# Editing a minibinder against ArsD

Target, the bacterial arsenical resistance operon repressor ArsD: MATIQVFDPALCCSSGVCGVDVDQALVTFASDVDWLKQNGGQIDRFNLAQQPLAFAENAAVKAFLERSGQEGLPLILVDGELALAGRYPRRAELARWAGISQLAVETKPTSGCCSGSGCC

Starting binder, 71 residues: SHSPELRATLREVRMVIPYLKANIRMKKRIIRILKRQGAPGDAARVRHVKRILRQTILNLQELKREIRRNQ

The site on ArsD combines a cysteine-rich loop (A10 to V22), a second loop (L48 to Q51) and helical surfaces bearing P52, L53, K62, L65, E66 and Q70. The binder meets it with two helices. All structures and outcomes here come from computation rather than measurement. Each trial edits the best design so far, called the baseline.

## 1. T56I

Binder T56, in helix 2, hydrogen-bonds to target Q50. Is the T56I variant predicted to bind worse than the baseline?

Yes, it is worse, and the edit is dropped. The variant cannot be placed reliably on ArsD. Isoleucine has no hydroxyl, so losing the bond to Q50 is a likely cause.

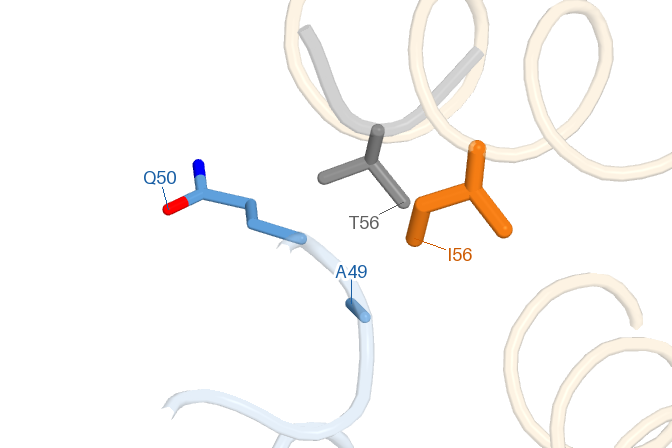
T56I beside target A49 and Q50, with the old side chain gray, the new one orange and target residues blue. Each close-up shows one of several predicted models, with close polar atoms joined by dashes; a bond that most other predictions lack is treated as absent in the text.

## 2. Y19I and I30M

In helix 1, binder Y19 lies against target L48 and Q70, and binder I30 against target C12, G19 and V20. With Y19I and I30M, is predicted binding increased, decreased or unchanged?

Decreased, so the baseline stands. No dependable binding geometry emerges. One edit removes a ring and the other adds flexibility, but this trial cannot separate their effects.

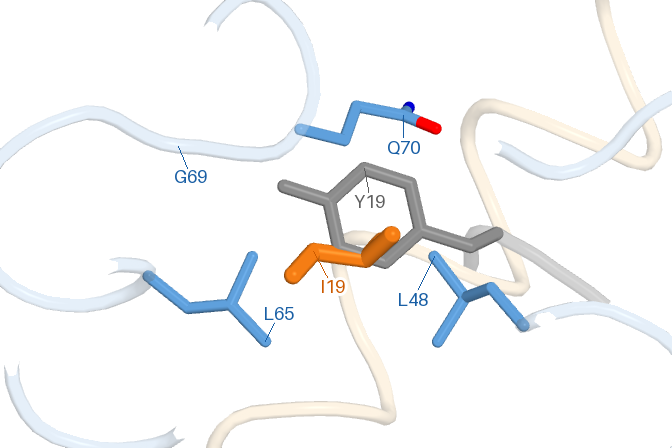
Y19I near target L48, L65 and Q70.

## 3. K27M and R45M

Binder K27, in helix 1, touches target C12, while R45, in helix 2, grazes target V17, G19, V20 and V22. Is the K27M and R45M variant expected to hold on more tightly?

Seemingly not; its modelled grip loosens, and neither edit is kept. Its placement is uncertain. Two positive charges disappear together, and either loss could matter.

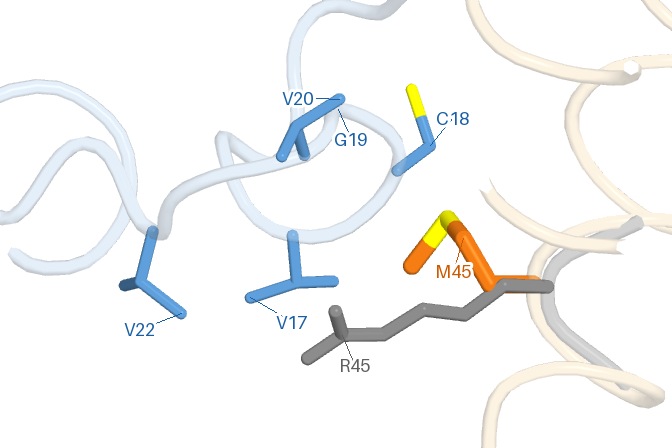
R45M, overlaid on the earlier pose, near target V17 to V20 and V22.

## 4. R45Y

Binder R45 only skims the target's cysteine-rich loop. Is R45Y a help, a hindrance or neither for predicted binding?

A hindrance, and arginine stays. A rigid aromatic ring may fit poorly beside this loop, though there is no trustworthy complex to confirm it.

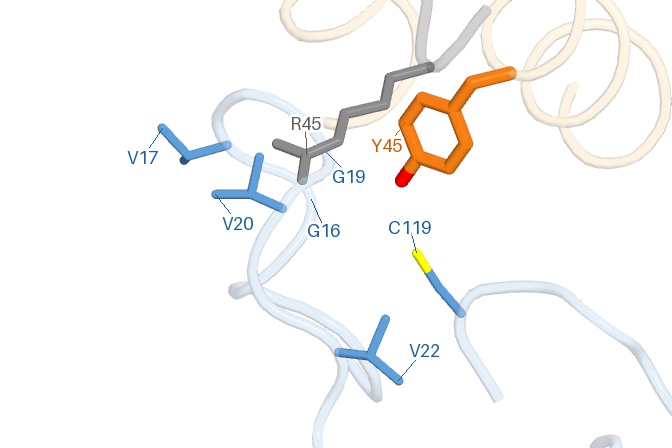
R45Y near target V17, G19, V20 and V22.

## 5. I52Y

Binder I52, in helix 2, scarcely reaches target C12, C13 and Q50. Is the I52Y variant predicted to bind worse than the baseline?

No, it is better, and it becomes the baseline. Y52 rests against target C13 and C18. Its longer side chain probably fills space that isoleucine leaves open, offering the cysteines a broad aromatic face.

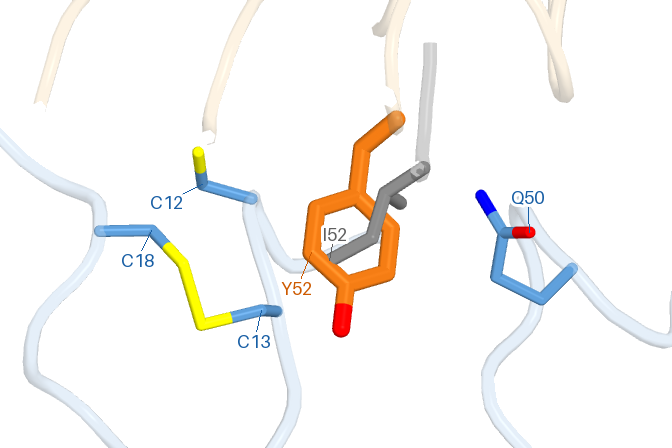
I52Y among target C12, C13, C18 and Q50.

## 6. L20Y

Binder L20, in helix 1, sits against target P52. Does L20Y increase predicted binding, decrease it or leave it unchanged?

It decreases it sharply, so leucine stays. The variant finds no convincing position on ArsD. Tyrosine may be too bulky for this spot in the middle of the interface.

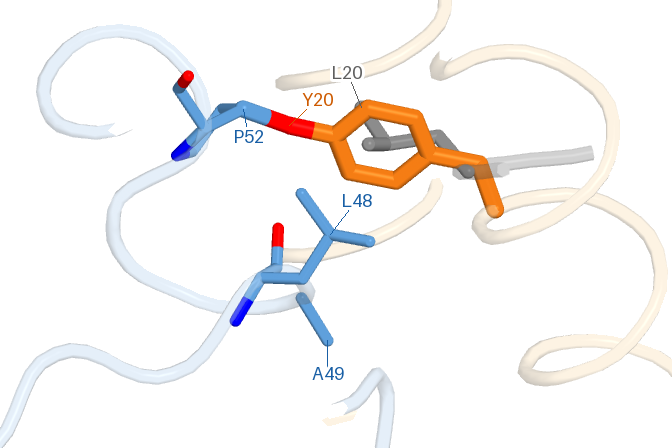
L20Y near target L48, A49 and P52.

## 7. N23V

Binder N23, in helix 1, hydrogen-bonds to the backbone of target A10 and L11 and touches A10 and A49. Is the N23V variant expected to hold on more tightly?

Seemingly not; its modelled grip loosens greatly, and the edit is discarded. No reliable complex is predicted. Valine's side chain cannot form hydrogen bonds, which suggests that asparagine anchors the target loop through its amide.

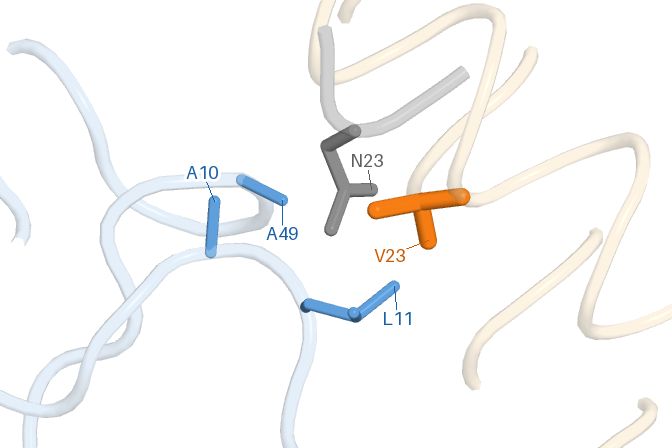
N23V beside target A10, L11 and A49.

## 8. M15S

Binder M15, in helix 1, leans on target L65 and E66. What is the verdict on M15S for predicted binding: help, hindrance or neither?

Neither, really, and the baseline stands. S15 makes no lasting contact, while binder Y52 gains one with target Q50. The methionine's packing appears dispensable, or the gain offsets its loss.

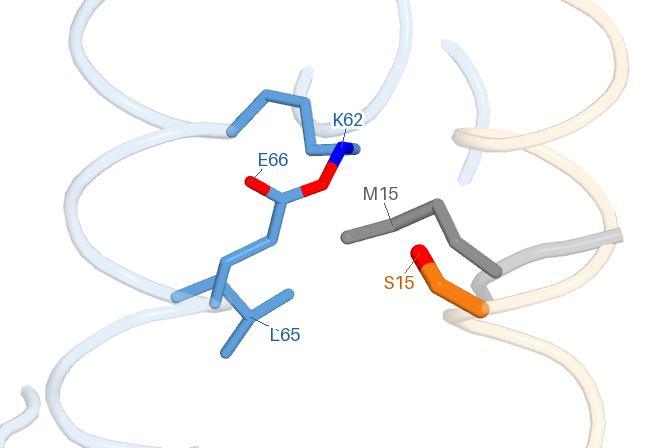
M15S near target K62, L65 and E66.

## 9. M26I and N59F

Binder M26, in helix 1, touches target C12, and N59, in helix 2, hydrogen-bonds to the backbone of target A49. Do M26I and N59F make predicted binding worse?

Yes, far worse, and both are dropped. The binder's position becomes uncertain. Phenylalanine adds bulk and cannot keep the backbone bond, a plausible cause, but M26I may also contribute.

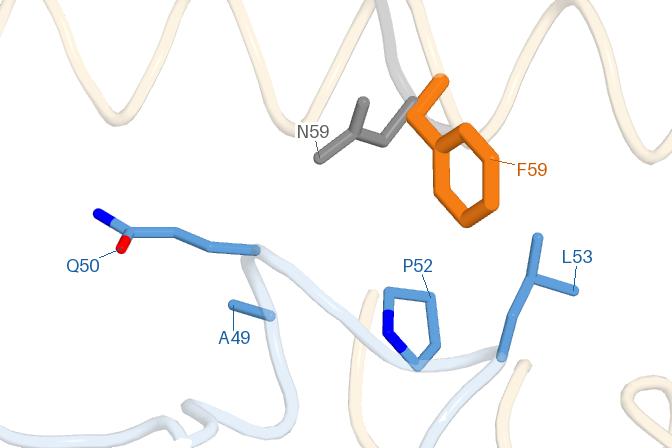
N59F near target A49, Q50, P52 and L53.

## 10. E12V

Binder E12, in helix 1, lies against target A56 and K62. With E12V, is predicted binding increased, decreased or unchanged?

Greatly increased, and the edit joins the baseline. V12 touches target A56, K62 and E66. Binder T9 gains hydrogen bonds to target K62 and the A56 backbone, and the backbone of binder Y52 gains one to target Q50, although binder L20 leaves target P52. Compact, nonpolar valine probably suits alanine and the lysine's hydrocarbon stem, and removing a negative charge near target E66 may help the helix settle.

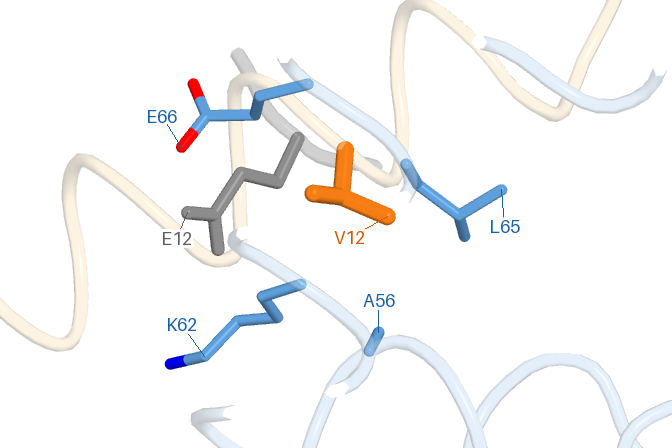
E12V, with the old binder overlaid on the new pose, near target A56, K62, L65 and E66.

## 11. V49S and Y52F

In helix 2, binder V49 touches target C12 and C18. Binder Y52 meets target C13 and Q50, its backbone bonding to Q50. Are V49S and Y52F expected to tighten the hold?

Seemingly not; the modelled grip stays similar, and neither is kept. S49 only brushes the cysteines, while F52 retains the tyrosine's contacts and adds target C18. The ring likely matters more than its hydroxyl, though the edits could offset each other.

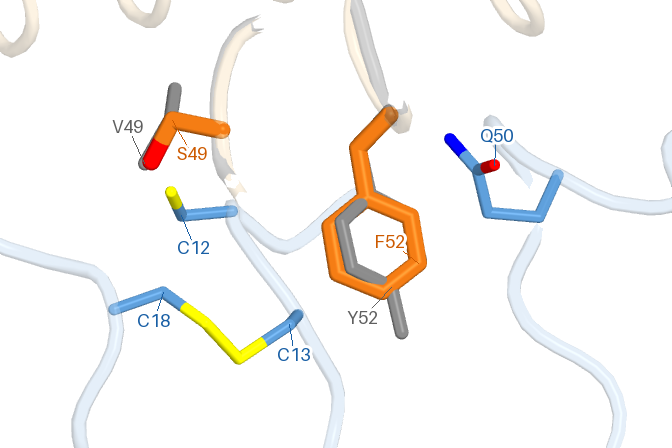
V49S and Y52F beside target C12, C13, C18 and Q50.

## 12. Y19I and Q37R

Binder Y19 touches target L48 and Q70 and hydrogen-bonds to the Q70 backbone. Binder Q37, late in helix 1, grazes target V20. Are Y19I and Q37R a help, a hindrance or neither for predicted binding?

A help, and both enter the baseline. I19 retains the packing without the bond, and R37 hydrogen-bonds to the V20 backbone. Binder V12 and N23 lose their packing against target E66 and A10, respectively. Arginine's reach may help, but neither edit is isolated. Y19I also appears in the losing pair of trial 2, so its partner edit or the surrounding design seems to matter.

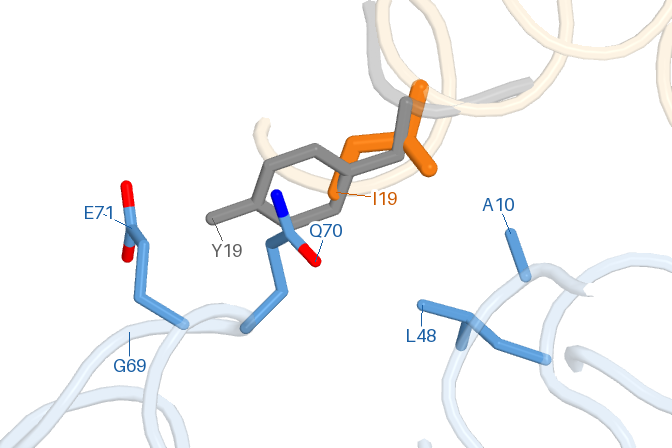
Y19I near target A10, L48 and Q70.

## 13. I33Q and R37V

In helix 1, binder I33 rests on target V20, whose backbone bonds to binder R37. Is the I33Q and R37V variant predicted to bind worse than the baseline?

No, it is equivalent, and the baseline stands. Q33 still touches V20, but V37 has no stable contact. Binder I30 also loses target V20, and binder Y52 loses target C18. These losses seem cheap, which cautions against crediting trial 12 to the arginine's bond alone.

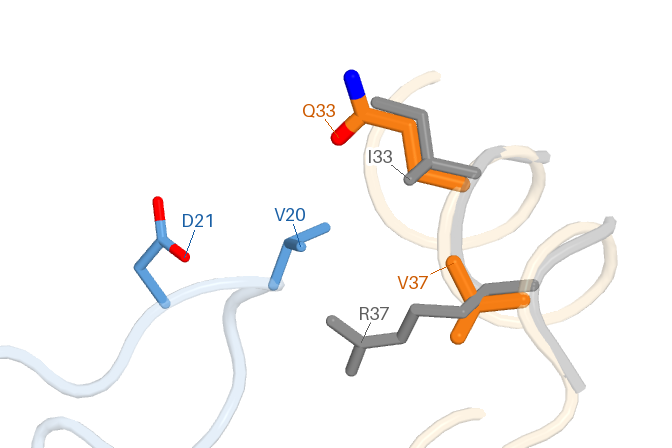
I33Q and R37V near target V20 and D21.

## 14. A8E

Binder A8, early in helix 1, lies just within reach of target K62 and E66. Does A8E leave predicted binding increased, decreased or unchanged?

Essentially unchanged, so alanine stays. E8 packs against K62 and forms a salt bridge with it, but also sits near the negative E66. Attraction and repulsion may cancel.

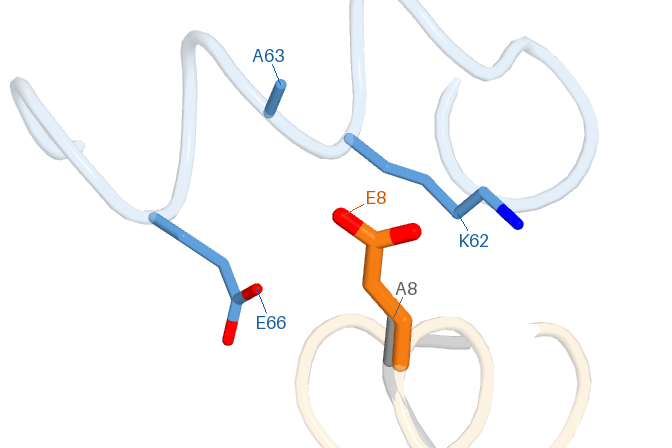
A8E near target K62, A63 and E66.

## 15. I33W

Binder I33 contacts target V20. Is the I33W variant expected to hold on more tightly?

Seemingly not; its modelled grip stays similar, and isoleucine remains. W33 finds no consistent partner, binder R45 loses its bond to target V17, and binder Y52 leaves target C18. The contacts do not explain why these losses cost so little.

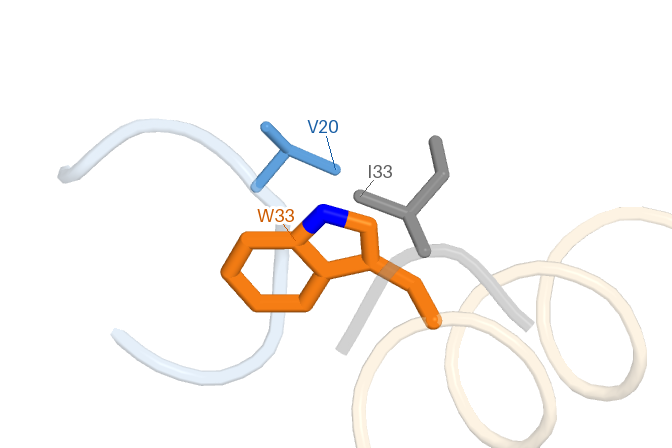
I33W near target V20.

## 16. R45I and V49I

Binder R45 now hydrogen-bonds to the backbone of target V17, G19 and V20 and touches C18. Binder V49 meets target C12 and C18. Do R45I and V49I help predicted binding, hinder it or neither?

Neither, really, so the baseline stands. I45 touches C18, and I49 keeps both cysteine contacts. Either nonpolar packing compensates for the lost bonds or they contribute little.

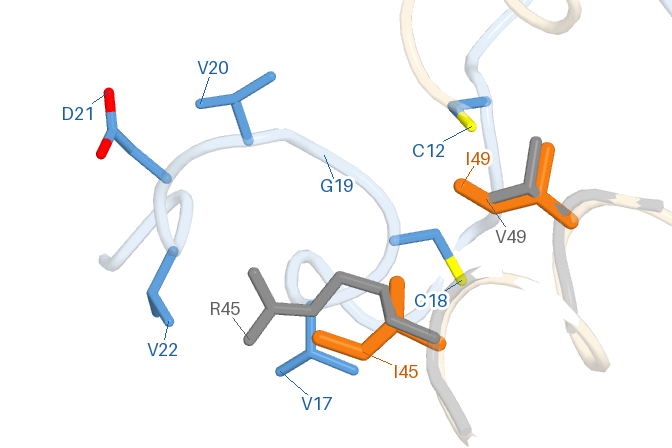
R45I and V49I beside target C12 and V17 to V22.

## 17. R45L

Binder R45 still bonds to the target loop's backbone and lies against target C18. Is the R45L variant predicted to bind worse than the baseline?

No, it is equivalent, and the edit is not kept. L45 only brushes target V17, C18 and G19, suggesting that the arginine's bonds are dispensable here. The setback with tyrosine in trial 4 may reflect its shape or the earlier baseline.

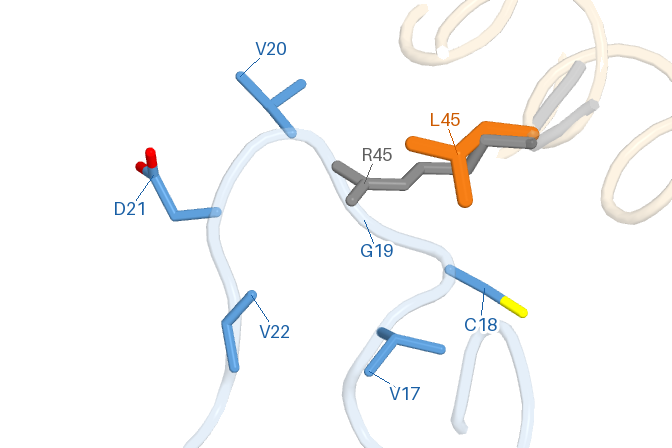
R45L beside target V17 to V22.

## What the predictions favor

The best design, from trial 12, carries E12V, Y19I, Q37R and I52Y. Its interface is modelled with confidence, and it is predicted to bind far better than the start.

Final binder: SHSPELRATLRVVRMVIPILKANIRMKKRIIRILKRRGAPGDAARVRHVKRYLRQTILNLQELKREIRRNQ

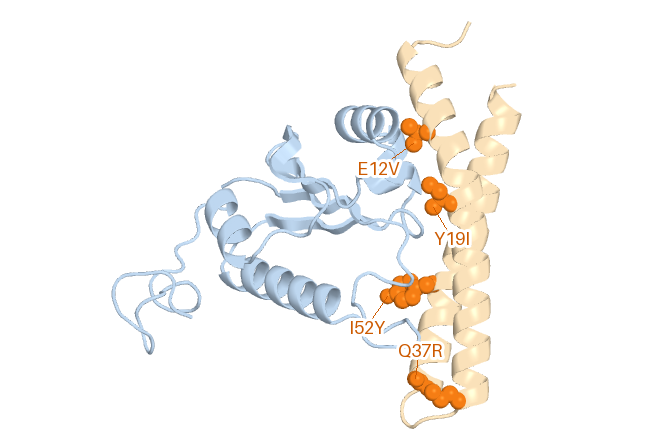
The final complex, with ArsD pale blue, the binder pale orange and side chains changed from the start as orange spheres.

The predictions favor a compact nonpolar residue at binder position 12, against target A56 and K62, and an aromatic ring at position 52, against target C13 and C18. They favor keeping small hydrogen-bonding side chains: binder N23 for the target A10 and L11 backbone, binder T56 for target Q50 and, less certainly, binder N59 for the target A49 and Q50 backbone. Binder I19 and R37 are supported only as a pair.

Binder positions 8, 15, 33 and 49 tolerate the edits tried, and position 45 accepts aliphatic residues in the final design. The predictions argue against tyrosine at position 20 or, on the starting design, at 45, and against trading the polar anchors for hydrophobic side chains.